Client: What surface of the target does the binder cover?

Consultant: A patch of loops and short helical stretches on a GAF domain-containing protein from Alphaproteobacteria, mixing greasy and charged side chains.

Client: The target sequence is MTAAKRDLTVQDVADVVALATESADPRQVYRAAERLAAETIGWRLFTVLRYVEPAQAVERLYSSDEAAYPVGGRKPLSKIATPHGAMEHGEAFLAATKDEVRRAFFDHELIFSLGITAILNVPIRHAARRLGTINLCGEEGMYGPAEIVRGRVLAGLLAPTLLMARD

The starting minibinder, with 71 residues, is NKRIEKMLENLIDPLYDILISIQEILDEARRTGGLTEEEIKKLEEVKEEYESIKGKVLIILYKFRKRMAAQ

Predicted structure:
Amino acid sequence: MTAAKRDLTVQDVADVVALATESADPRQVYRAAERLAAETIGWRLFTVLRYVEPAQAVERLYSSDEAAYPVGGRKPLSKIATPHGAMEHGEAFLAATKDEVRRAFFDHELIFSLGITAILNVPIRHAARRLGTINLCGEEGMYGPAEIVRGRVLAGLLAPTLLMARD
Amino acid sequence: NKRIEKMLENLIDPLYDILISIQEILDEARRTGGLTEEEIKKLEEVKEEYESIKGKVLIILYKFRKRMAAQ
Repeated sequence: MTAAKRDLTVQDVADVVALATESADPRQVYRAAERLAAETIGWRLFTVLRYVEPAQAVERLYSSDEAAYPVGGRKPLSKIATPHGAMEHGEAFLAATKDEVRRAFFDHELIFSLGITAILNVPIRHAARRLGTINLCGEEGMYGPAEIVRGRVLAGLLAPTLLMARD
Repeated sequence: NKRIEKMLENLIDPLYDILISIQEILDEARRTGGLTEEEIKKLEEVKEEYESIKGKVLIILYKFRKRMAAQ
């Protein structure tokens, strides 16, 4: 059992906002979001993907485990087989059980080898623009309505940083 | 070394392409009734085999990267 999650506070939001508005290094913002997500949502793997509209591709901007999921590399959206409501339609996608993860993700064997049995993808958007996703990978029982709401807050905090990412 | 890592990585995209193609065939067959239930079941088994193969390659790559990072 992981430690009990704490509530997200206004001070938490303010601290990330400060980094997002002042930092020249987007990695500082991603790391702050990673830490805040660990304390308020929970994860075994945390990644941030960017949607690159001109290339019709996704690129990993941040990973808590680069050996499993390295930063970089662009993969055409047509080669992403997982249900991408988060990327395509702007709705969070939750695979809440191991069986749901197996059905949704072609790389489920690597995912399971990392101890992951539930995955929450939360879209990062600005108006109609798809910017990317925050991806929270953990165990069955970690993710429900409260975690989706907290994830949406974090996604909103990352949107300015993703808007400044160059193609 | 980085050359072996790249060679392992190069196996991933073709396996993804195969899996995407199989899923598209399954989706089309279910929409149109173009395959029998037995043909669908067999194709699902083929999909599972490719998922297993891809998984093994990904785990090899993960362990390779972990070992290189520890040096």

How do they meet?

Consultant: The binder's first helix lies against target Lys75, Lys79 and Phe106. Its second runs from Phe106 past Leu110 to the loop around Ala67. All structures and binding effects here are a model's predictions, plausible but unmeasured.

Client: What does p.Ile20Phe do in the binder's first helix?

Consultant: Predicted affinity rises. Isoleucine rests against target Lys79 alone, while phenylalanine also reaches Ile80 and Ala81, which may help by covering more of that loop. This mutant becomes the baseline.

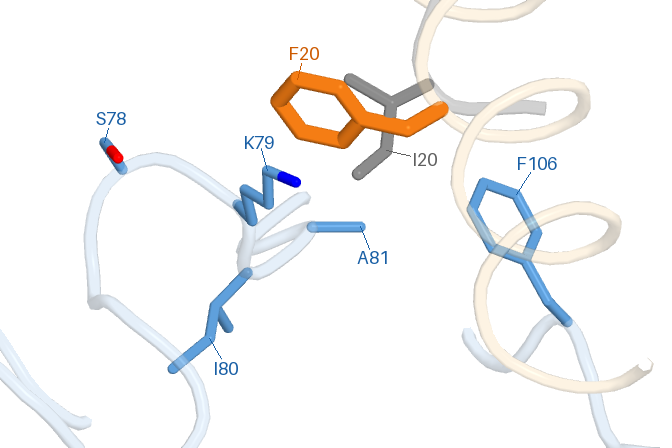
Position 20 in p.Ile20Phe near target Lys79, Ile80 and Ala81, with the old side chain gray, the new one orange and target residues blue. The close-ups each come from a single predicted structure, whose polar contacts are dashed; the description keeps to bonds found in a majority of the models.

Client: And p.Ile12Ala, earlier in that helix?

Consultant: It raises predicted affinity and joins the baseline. Neither residue touches the target consistently, so contacts don't explain the gain. Alanine's preference for helices is one possibility.

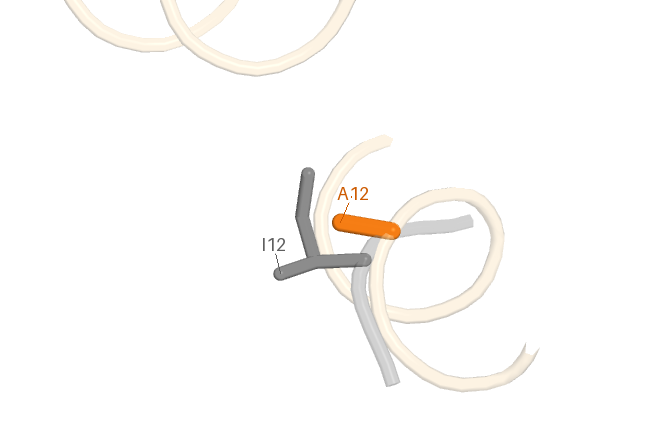
The p.Ile12Ala site, with no target residue close enough to draw.

Client: What about p.Asp17Glu?

Consultant: Predicted affinity holds about level, so Asp17 stays. Both acids form a salt bridge with target Lys79, whose flexible side chain probably accommodates either length.

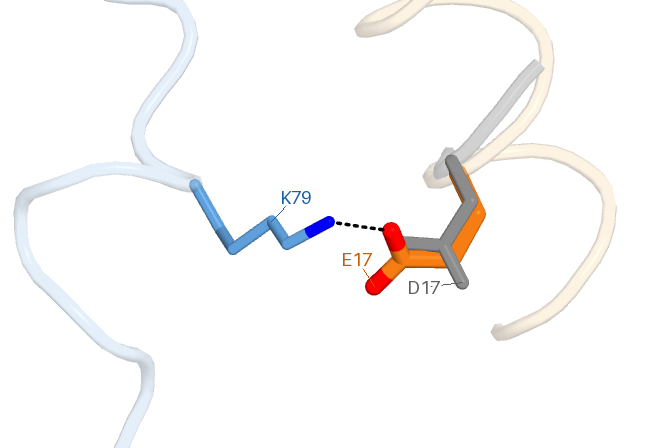
The p.Asp17Glu substitution beside target Lys79.

Client: How does p.Ser52His fare, in the second helix?

Consultant: Predicted affinity goes up. Serine only grazes target Glu109, whereas histidine lies against it and makes a hydrogen bond. A longer side chain that can donate a hydrogen bond seems to suit this acid. His52 enters the baseline.

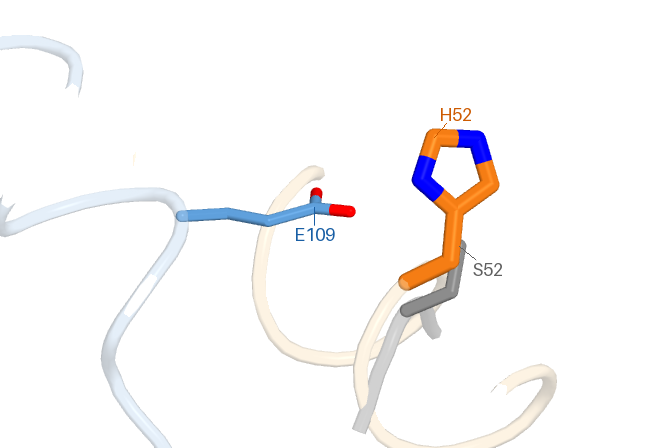
The p.Ser52His substitution beside target Glu109.

Client: Then p.His52Leu?

Consultant: That lowers predicted affinity. Leucine cannot hydrogen-bond through its side chain and hardly meets target Glu109, suggesting that bulk alone is not enough. His52 remains.

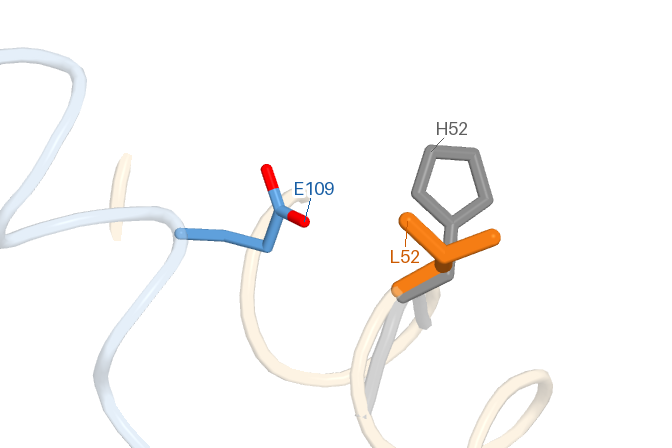
Target Glu109 with the p.His52Leu substitution.

Client: What happens with p.Lys47Glu, also in the second helix?

Consultant: Predicted affinity falls sharply. Lysine lies against target Phe106, which glutamate scarcely reaches. A long, positive side chain plausibly suits an aromatic ring better than a shorter acid does. Binder Tyr16 gains a hydrogen bond to the target's Ala81 backbone and binder Gln23 meets Phe106, but Lys47 is still preferred.

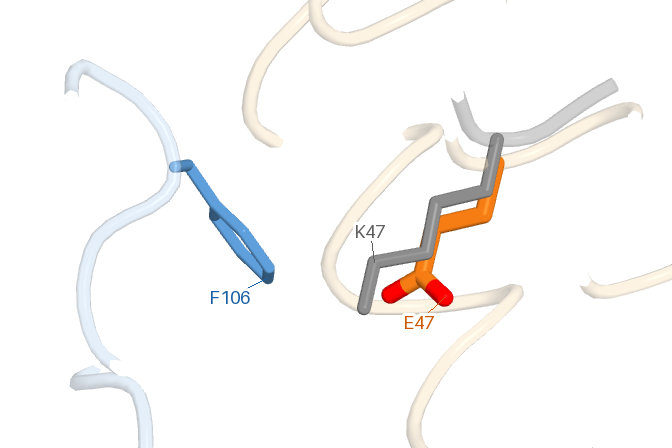
The p.Lys47Glu substitution near target Phe106.

Client: And p.Arg65Tyr, toward the end of that helix?

Consultant: There is a large fall in predicted affinity. Arginine hydrogen-bonds to the backbone of target Ala67 and rests on Ala67 and Pro70. A rigid ring may be unable to reproduce that fit, though the mutant's placement is too uncertain to tell. Arg65 stays.

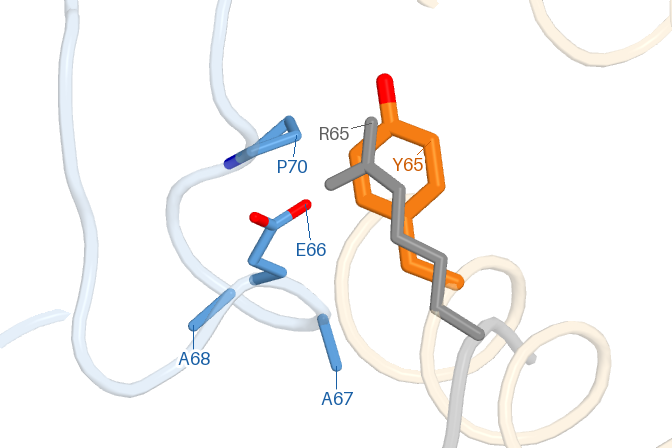
The p.Arg65Tyr substitution near target Ala67 and Pro70.

Client: What of p.Glu51Lys, midway along the same helix?

Consultant: Predicted affinity drops. Glutamate lies against target His108. Lysine keeps that contact, adds Phe106 and hydrogen-bonds to the Arg102 backbone, while binder Phe20 picks up target Ser78. However, binder Lys47 loses its contact with Phe106, which may outweigh these additions. Glu51 is kept.

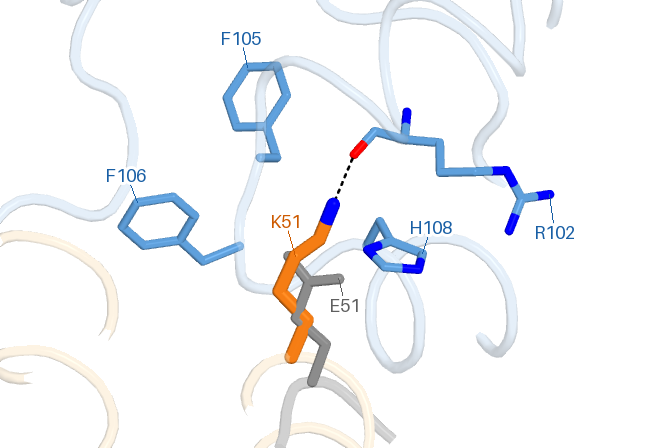
The p.Glu51Lys substitution among target Arg102, Phe106 and His108.

Client: How about p.Gly55Ile, one turn further on?

Consultant: Predicted affinity falls steeply, and glycine stays. Gly55 just brushes target Glu109, and the mutant cannot be placed reliably. A branched side chain may crowd a spot where the helix passes close to the target.

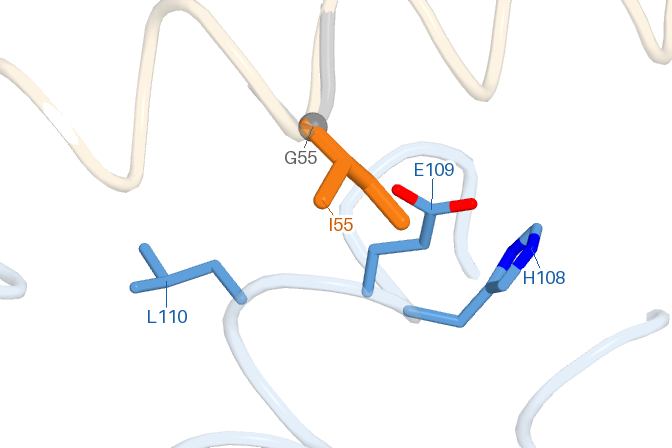
The p.Gly55Ile mutant laid onto the earlier design's pose, near target His108, Glu109 and Leu110.

Client: And p.Glu51Ala?

Consultant: It lowers predicted affinity, so Glu51 remains. Alanine gives up close contact with target His108 and only skims Phe106. Binder Phe20 gains target Ser78 and Ala81, but binder Lys47 again comes away from Phe106. Since both replacements share that loss, Glu51 may hold Lys47 in position through their opposite charges, one turn apart.

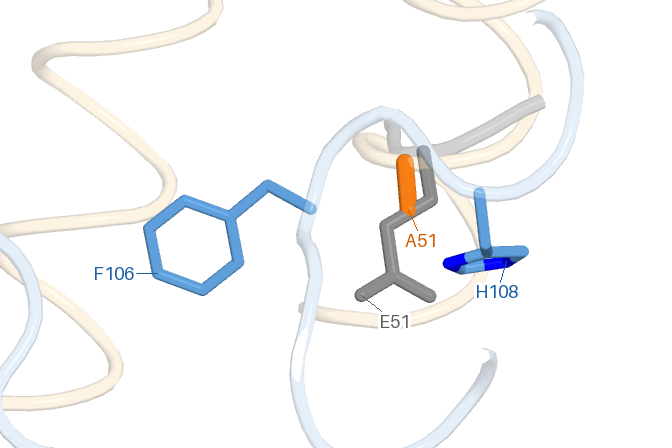
The p.Glu51Ala substitution near target Phe106 and His108.

Client: Back in the first helix, what does p.Leu19Ala do?

Consultant: Down goes predicted affinity, by a wide margin. Leucine packs against target Phe106, and alanine is almost out of reach. Binder Phe20 and Gln23 pick up contacts with that ring, and Phe20 with Ala81, apparently without replacing leucine's hydrophobic fit. Leu19 stays.

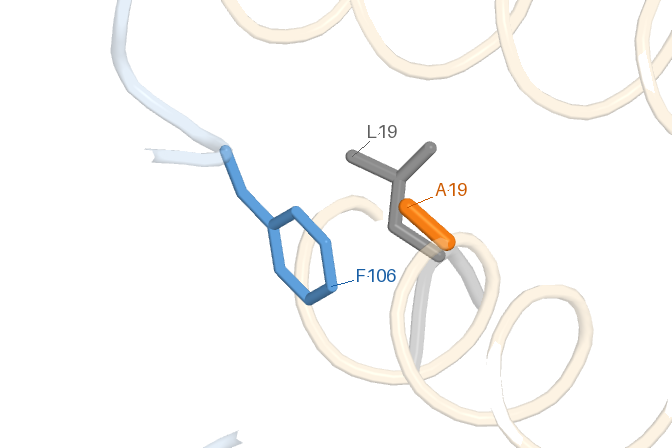
The p.Leu19Ala substitution beside target Phe106.

Client: What about p.Arg65Gly?

Consultant: Predicted affinity falls a long way, and the mutant is set aside. Glycine has no side chain to bond with target Ala67 or cover Pro70, and it can loosen a helix. No dependable binding arrangement emerges, so the cause remains an inference.

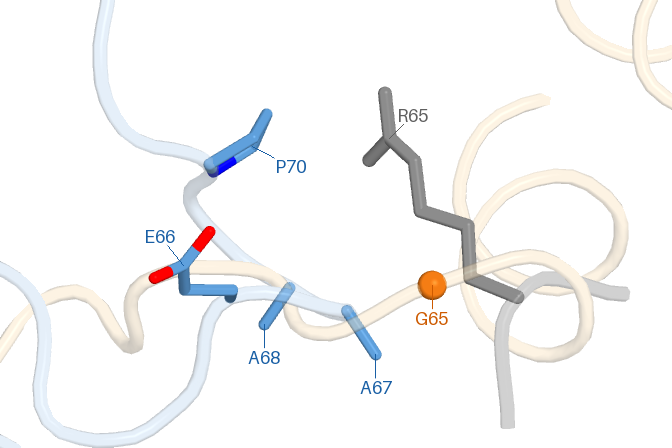
The p.Arg65Gly mutant laid onto the earlier design's pose, near target Ala67 and Pro70.

Client: And p.Arg65Met?

Consultant: Again predicted affinity falls heavily, with the binder's placement uncertain. Methionine is long and flexible but lacks arginine's charge and hydrogen-bond donors. With tyrosine and glycine, this suggests the target's Ala67 loop needs both reach and a well-placed donor. The baseline keeps Arg65.

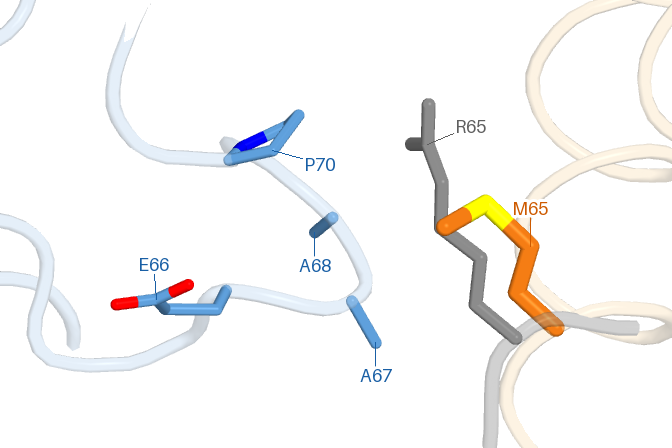
Target Ala67 and Pro70 with the p.Arg65Met substitution.

Client: What comes of p.Leu19Gly?

Consultant: A large drop in predicted affinity, so leucine is retained. The model cannot settle where this mutant sits. Glycine removes the side chain that meets target Phe106 and may also weaken the first helix.

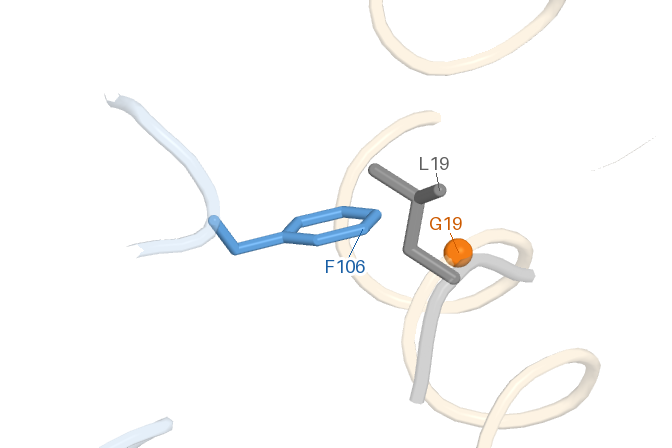
The p.Leu19Gly substitution near target Phe106.

Client: How does p.Lys54Leu fare, in the second helix?

Consultant: Predicted affinity rises, making this the baseline. Lysine only grazes target Asp107, while leucine settles against Phe106, probably burying more of the ring. The first helix's contacts change too: binder Phe20 gains target Ser78, Ile80 and Phe106, while binder Tyr16 loses Lys75 and a hydrogen bond to the Lys79 backbone. The benefit may therefore not be wholly local.

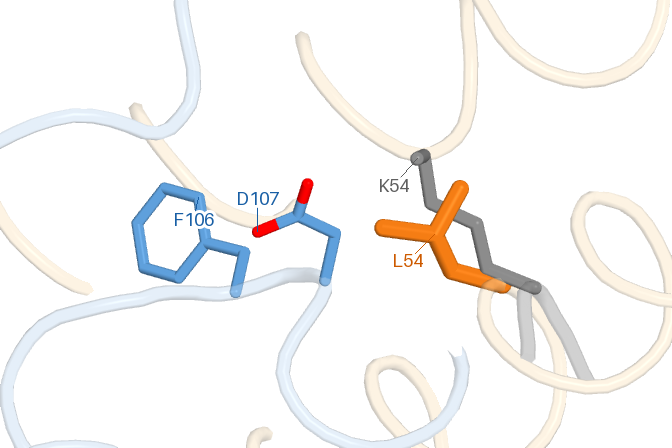
The p.Lys54Leu substitution near target Phe106 and Asp107.

Client: And p.Phe20Gln?

Consultant: Predicted affinity is essentially unchanged, and Phe20 stays. Phenylalanine touches target Ser78, Lys79, Ile80 and Phe106, whereas glutamine merely brushes Ser78 and Phe106. Binder Glu51 also loses contact with Phe106. The contacts don't explain the tie, but the ring appears dispensable in this baseline despite its earlier advantage over isoleucine.

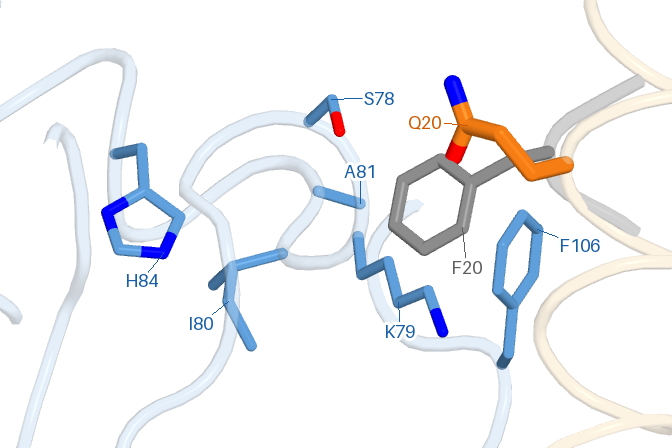
The p.Phe20Gln substitution near target Ser78, Lys79, Ile80 and Phe106.

Client: What does p.Leu19Arg do?

Consultant: It sends predicted affinity far down, so Leu19 remains. Arginine still lies against target Phe106, and binder Ile59 gains target Glu109, but binder Lys47 loses Phe106. The added positive charge may displace that lysine. Together with alanine and glycine, this points to a need for both bulk and nonpolar character.

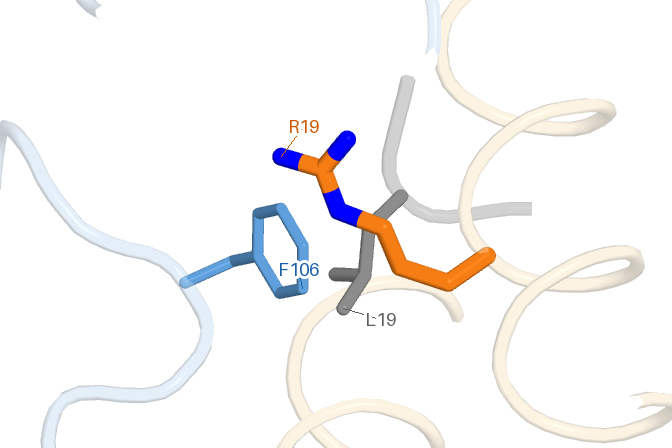
Target Phe106 with the p.Leu19Arg substitution.

Client: Which design is best overall?

Consultant: The one carrying p.Ile12Ala+p.Ile20Phe+p.Ser52His+p.Lys54Leu. Its predicted affinity is far above the starting design's, and its interface is modelled with confidence.

Its sequence is NKRIEKMLENLADPLYDILFSIQEILDEARRTGGLTEEEIKKLEEVKEEYEHILGKVLIILYKFRKRMAAQ

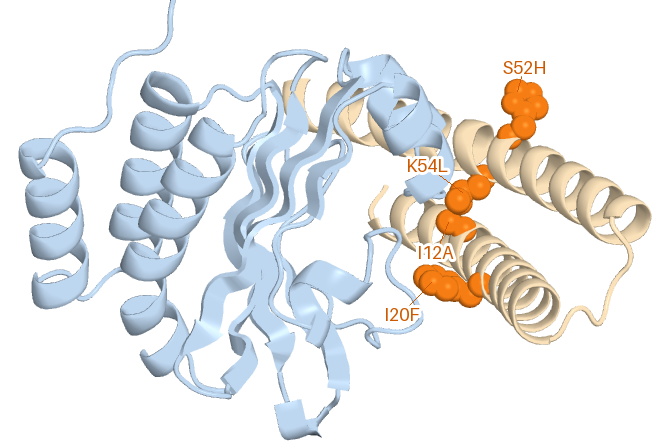
The final complex, with the target pale blue, the binder pale orange and side chains that differ from the start as orange spheres.

Client: So what does this target want from a binder?

Consultant: The predictions favor enclosing target Phe106 with leucines at binder positions 19 and 54 and lysine at 47, perhaps steadied by Glu51 beside target His108. They also favor arginine at 65 for the target's Ala67 backbone, and a hydrogen-bonding residue such as histidine at 52 for target Glu109.

Either acid serves at 17 opposite target Lys79. Position 20 accepts phenylalanine or glutamine in the final setting, and alanine is preferred to isoleucine at 12. Binder Asp13 pairs with target Lys75, Tyr16 meets Ala81 and Phe106, and Leu58, Ile59 and Tyr62 cover Leu110, though none of those binder positions is varied here.

The predictions argue against shrinking or charging Leu19, putting an acid at 47, adding bulk at Gly55, or replacing Glu51 or Arg65. They also disfavor new contacts that come at the cost of Lys47's place against target Phe106.